Client: What is the starting design, and how does it sit on its target?

Consultant: It is a 93-residue helical minibinder against a YdaT family toxin from Enterobacteriaceae. The structures and all effects on binding are computational predictions, presumably reasonable but not measured.

Client: Here is the target: MQTVSFQQSSRASSNSLIFQCHQSESAVKDIDHRDICSAVRAWAAVEGRVTVALQIQEAAEELQVVGVDFSGQADVWNVKLFRWLDNKEDSAAYRRNIEQLVPAIMYVLPIRYRDRVVKNDTFAYRMARLEKEVSEAKQALMLDAPKKEKLKELGEGIFEMFRVDPDLTAPLLAMVTTMLGAM

And the starting binder: GSFSAFDIAKFDKNPETHKYILELMIEFIEQLQKLDVDEDEELLAEIREEFREHADYGGEEAMREFYEENAEDREFDFESILKALKSALDEIS

Backbone model:
């Protein structure tokens, strides 16, 4: 049905967007360590430290983050990650570790916590997150996952599309509002 | 209300990005249409909550008004949305 067109369209466009993501990486250095800590802790208070730490590690592996020691099982890794986030002794190494992880953190950080990190929700991170959700939706469709899983992944992908480009998002919302509210 | 009437000029900055997102949106909404999502209350509630978060994040008055007027029980009219999206894609192609 539409799956083949879906894949072909994604491949061609993804190559161009990956180029743009590379050019935007320098903006990552403006994120305040304390703000990222606040956002990740708020997220972990809801979903649990181990779950959050594993999602960040998975994102870091997908984004090929270098210079970070992920060694240890989940029970050890989450403690290490949150020790770096807290950075109670003001270690330069801990700051560097978090700086390297920021793209991965922003890749998976739920939008409700991004206000704590603020002005640094960049195009590159939104595109990386969109590609992740598109891949997950394609996997659910190809494997004929349960209906609820398909619907969830497709819905999350649509939501990430609205987040990729604020200029595109606003026209689409205005159009939907006109169609639903003015008729 | 067509997409082209709103602001095609705002898409000139990243025409490949806009085209890519429109193509993805069309494909994903077509898949949702096939799954008969109108009767899945759990998914509809999840989608409404995501839209609520998006409206708050965007901070725009129009998005806020849309959400508050339409947050409950609004049915997705996938055919109308797809028609508008395909028209928008044609205009930037």

Consultant: Binder helix 2 lies along a mostly nonpolar target surface, with Phe28 set among target Val134, Ala137, Leu154, Gly157, Ile158 and Met161. Binder helices 3 to 5 add contacts, including target Phe159 and Leu173.

Client: How does a mutant with F3E, F28N, L43K and E50S fare?

Consultant: Phe28 fills that pocket and Leu43 touches target Leu151; Phe3 and Glu50 have no steady partner. The modelled interface deteriorates sharply, leaving no reliable pose. Putting polar groups at both nonpolar contacts is the likely cause.

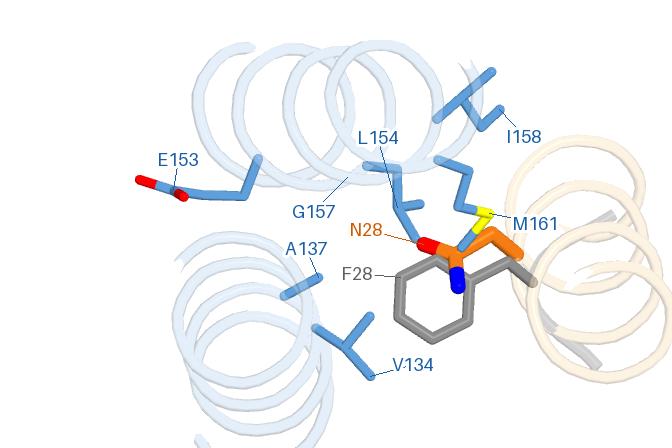
F28N near target Val134, Leu154, Ile158 and Met161, with the old side chain gray, the new one orange and target residues blue. Only one of the repeated predictions is pictured each time, with dashes for its possible hydrogen bonds; only those that persist from model to model count as bonds in the text.

Client: What about Y20W, E23R, E30N and K34Y?

Consultant: Of these, only Tyr20 engages the target, hydrogen bonding to its Glu131. This mutant is expected to be a weaker binder. The pose shifts and Trp20 lies against target Met127 and Leu130, while the others stay unengaged. The lost hydrogen bond may contribute, but so may any of the mutations.

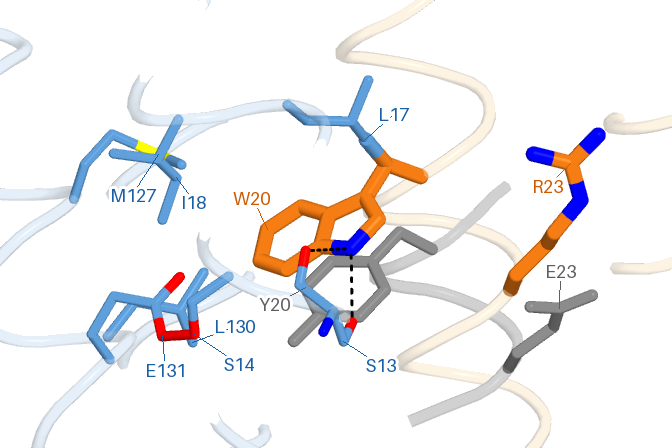
Y20W and E23R with target Met127, Leu130 and Glu131.

Client: And F28V with L85V?

Consultant: Phe28 occupies the pocket, and Leu85 in helix 5 touches target Leu172. The modelled interface holds about level, so the start remains the running best. Val85 loses contact, but in a shifted pose Val28 meets target Leu154, Ile158 and Met175. Resettling may compensate for the smaller side chains.

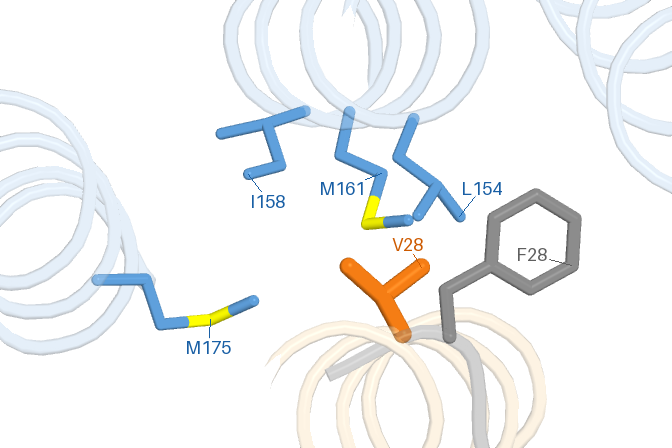
F28V with target Leu154, Ile158 and Met175, the old binder overlaid on the new pose.

Client: What comes of E23Q, F28Q, L32I and L43F?

Consultant: Besides Phe28's pocket contacts, Leu32 touches target Leu154 and Leu43 target Leu151; Glu23 is free. A much weaker binder is expected. Ile32 and Phe43 keep those partners as the pose moves, while Gln28 retains only target Leu154, Ile158 and Met161. A polar amide probably suits this greasy site poorly, though it is not tested alone.

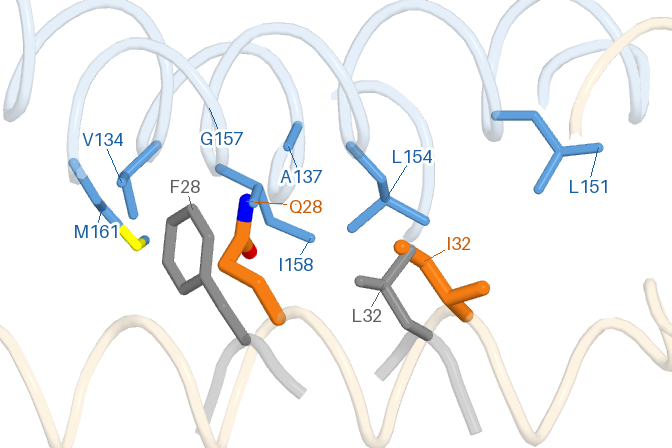
F28Q and L32I with target Leu151, Leu154, Ile158 and Met161.

Client: How about F11Y and L32D?

Consultant: Phe11 in helix 1 has no lasting contact, and Leu32 rests on target Leu154. The modelled interface deteriorates. The binder shifts, Tyr11 reaches target Asp167, and Asp32 touches nothing steadily. A carboxylate is costly to bury, which could explain the retreat.

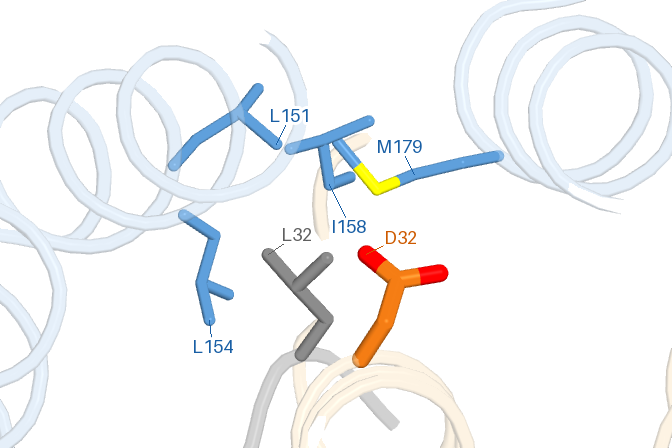
L32D with target Leu151, Leu154 and Ile158.

Client: What do E30R, V37N, L43R and E60Y do?

Consultant: Loop residue Val37 and helix 3's Leu43 both cover target Leu151; the glutamates have no partners. This mutant is expected to be a far weaker binder. The pose changes and none of the new residues holds a contact, suggesting that this leucine needs nonpolar neighbours.

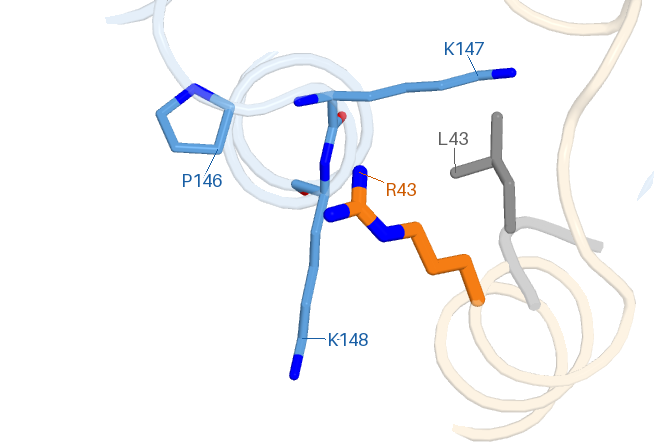
L43R with target Pro146, Lys147 and Lys148, the old binder overlaid on the new pose.

Client: And I21G, L43W, E53F and R74I?

Consultant: Ile21 nestles against target Met161, Val164 and Leu168, and Leu43 against target Leu151; Glu53 and Arg74 are unengaged. The modelled interface deteriorates badly, with no dependable placement. Glycine removes packing and tends to loosen helices, and tryptophan may be too bulky; either could be responsible.

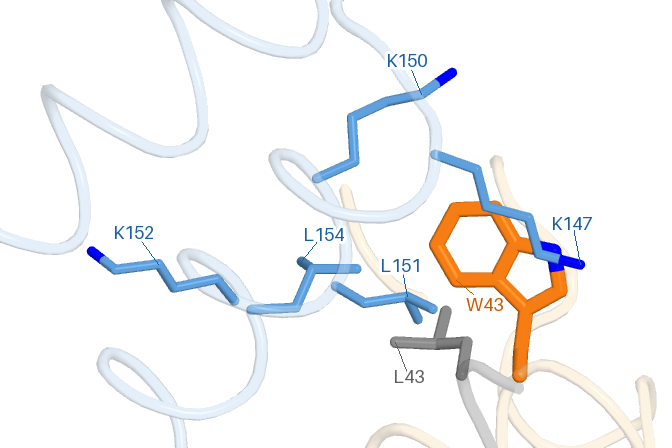
L43W near target Lys150, Leu151 and Leu154.

Client: What happens with E16Q, M25F, F28L and K34H?

Consultant: Met25 and Phe28 share target Met161, while Glu16 and Lys34 lack partners. The mutant is expected to be a much weaker binder, and its pose is uncertain. Since valine is tolerated at 28 in another mutant, shrinkage there is an incomplete explanation; a rigid ring at 25 may crowd the interface.

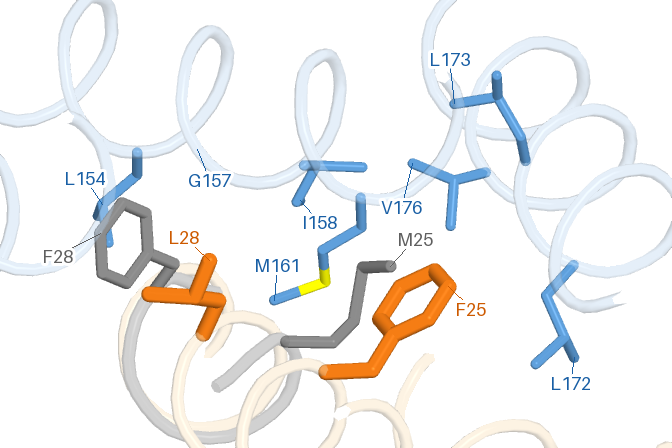
F28L and M25F near target Ile158, Met161 and Leu172.

Client: How do T17L, H18S, L24N and F51L fare?

Consultant: Thr17 touches target Phe123, His18 hydrogen bonds to target Asp165, Leu24 contacts target Leu130, Val134 and Met161, and Phe51 grazes target Phe159. The modelled interface improves, making this the running best. In a shifted pose, Leu17 adds target Met127 and Asp165, Asn24 hydrogen bonds to target Lys138, and Leu51 meets target Phe162, Leu173 and Val176. The broader packing probably outweighs the hydrogen bonds lost at binder positions 18 and 20, but no single mutation can be credited.

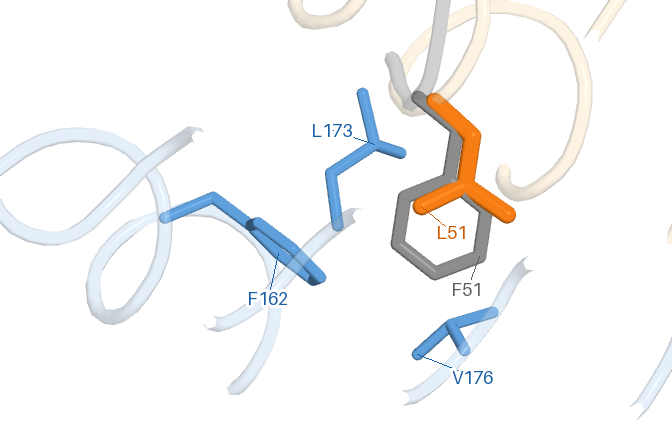
F51L with target Phe162, Leu173 and Val176.

Client: From there, what about F3I, F11S, E46W and E53Q?

Consultant: Phe3 now touches target Ala174 and Thr178, and Phe11 target Leu168, Pro171, Leu172 and Met175. Glu46 brushes target Phe159; Glu53 is free. A weaker binder is expected. The pose moves and Trp46 leans on target Phe159, but Ile3 disengages and Ser11 keeps almost nothing. Losing those phenyl rings plausibly costs more than tryptophan returns.

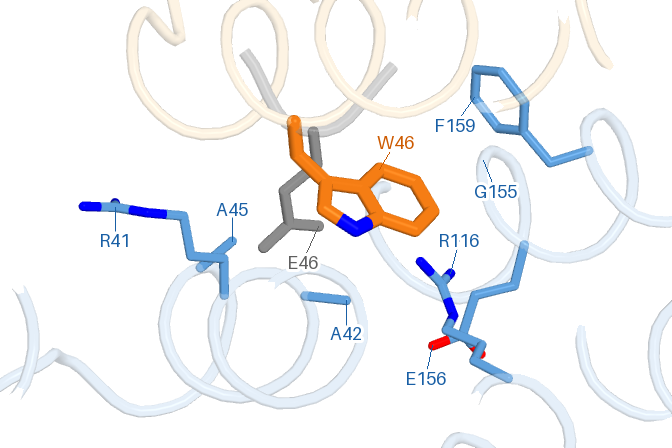
E46W with target Gly155, Glu156 and Phe159, the old binder overlaid on the new pose.

Client: And N24F with E53L?

Consultant: Asn24 bonds to target Lys138 and touches target Met161; Glu53 has no partner. The modelled interface deteriorates severely, and no trustworthy pose emerges. Leucine fits at 24 in the starting design, so the ring's bulk is a likelier problem than its nonpolarity, though E53L may contribute.

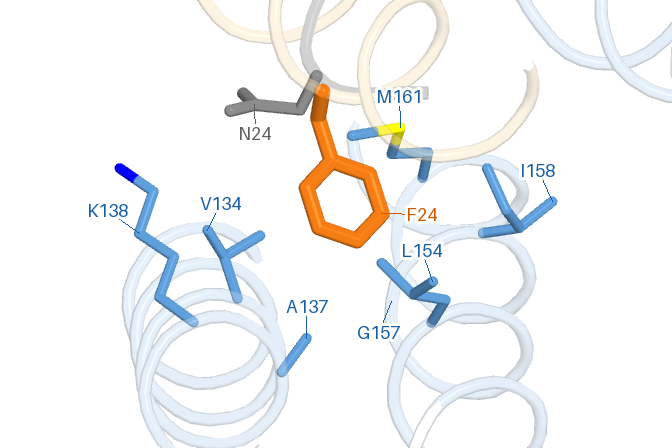
N24F near target Val134, Lys138 and Met161.

Client: What does H54L do alone?

Consultant: His54 in helix 3 contacts target Phe162 and Thr169. This mutant is expected to be a stronger binder and becomes the running best. Leu54 fits among target Phe159, Phe162, Arg163 and Leu173. The gain belongs to this mutation, probably because leucine matches the largely nonpolar patch better than a polar imidazole.

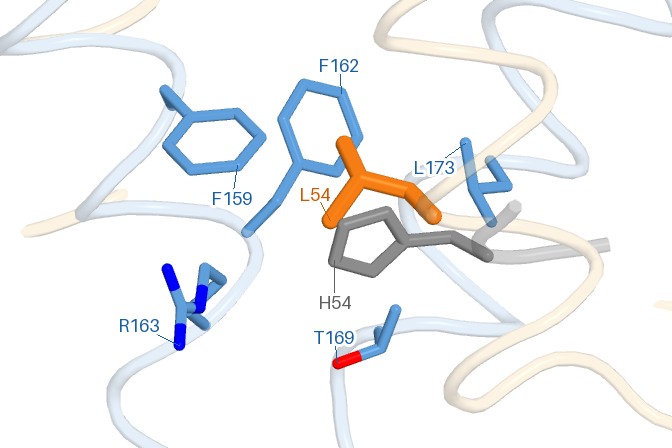
H54L with target Phe159, Phe162, Arg163 and Leu173.

Client: How about D7Y, I21V, L32I and D36S?

Consultant: Ile21 touches target Val164 and Leu172, and Leu32 target Leu154. Asp36 skims target Lys147; Asp7 is free. The modelled interface deteriorates. Yet Tyr7 gains target Pro171 and Ala174, Val21 keeps nonpolar partners, and Ile32 adds target Leu151. Binder Phe6 does leave target Met175, but the contacts offer no clear explanation.

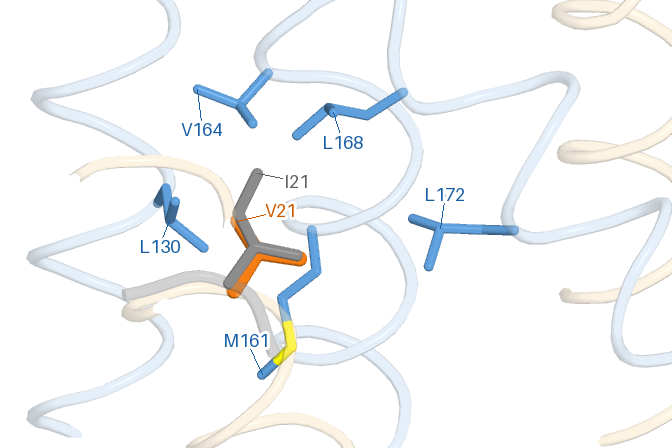
I21V with target Met161, Leu168 and Leu172.

Client: What about L54P, A55L, M63P and R74F?

Consultant: Leu54 fills its patch, Ala55 grazes target Leu173, Met63 covers target Leu173, Ala174 and Thr177, and Arg74 now meets target Leu180 and Gly181. The result is expected to be a weaker binder. In an altered pose, Pro54 keeps only target Phe159 and Pro63 touches just target Ala170, while Leu55 and Phe74 contact target Leu173 and Thr177 respectively. The prolines probably disturb helices 3 and 4.

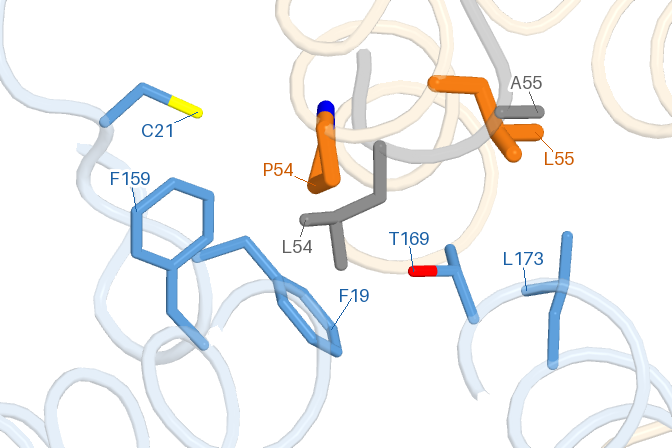
L54P and A55L with target Phe159, Thr169 and Leu173, the old binder overlaid on the new pose.

Client: And F66H alone?

Consultant: Phe66 in helix 4 rests on target Thr177. The modelled interface is essentially unchanged, and the running best stands. His66 has no steady partner, so that contact seems dispensable.

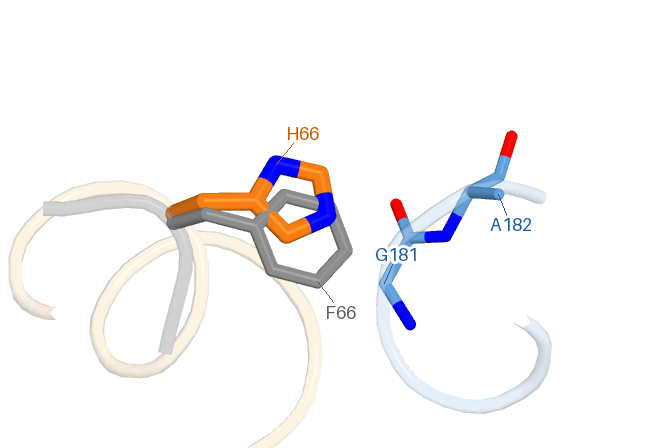
F66H with target Gly181 and Ala182, the old binder overlaid on the new pose.

Client: What comes of L32M with R74V?

Consultant: Leu32 touches target Leu154, and loop residue Arg74 hydrogen bonds to the backbone of target Gly181. The modelled interface improves, giving a new running best. Met32 spans target Leu151 and Leu154, Val74 disengages, and binder Glu50 gains a salt bridge to target Arg163. Isoleucine at 32 reaches both leucines too, in a mutant that fares worse, so methionine's flexibility may matter, or the gain may come from R74V.

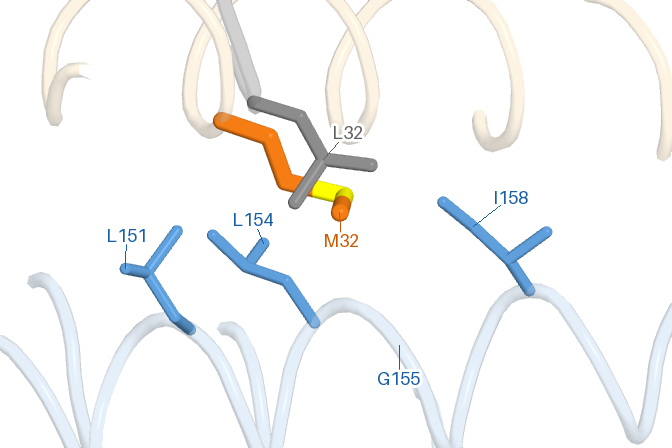
L32M with target Leu151, Leu154 and Ile158.

Client: Which design is best overall?

Consultant: That one, carrying T17L, H18S, L24N, L32M, F51L, H54L and R74V. It is expected to be a far stronger binder than the start, with a confidently modelled interface.

Its sequence is: GSFSAFDIAKFDKNPELSKYILENMIEFIEQMQKLDVDEDEELLAEIREELRELADYGGEEAMREFYEENAEDVEFDFESILKALKSALDEIS

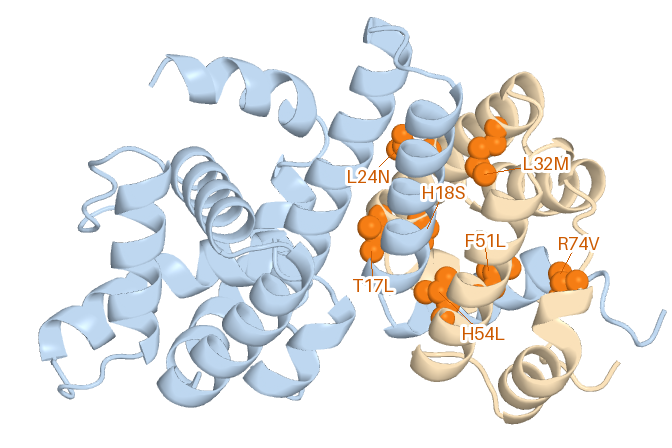
The final complex, target pale blue and binder pale orange, with side chains that differ from the start as orange spheres.

Client: So what does this target want from a binder?

Consultant: The predictions favor a nonpolar face on binder helix 2: Leu17, Ile21, Met25, Phe28 and Met32, running from target Phe123 past Met161 to Leu151. Binder Val37 and Leu43 cover that leucine, and Phe11 covers target Leu168 to Met175. Helix 3 favors leucines at 51 and 54, toward target Val176 and Phe162, with 54 the best-supported choice. Polar partners suit the target's charges, as with binder Asn24 at Lys138 and Glu50 at Arg163.

The predictions argue against polar side chains at binder positions 11, 28, 32, 37 and 43, rings at 24 or 25, glycine at 21, and prolines in the contacting helices, although all those warnings come from combined mutations.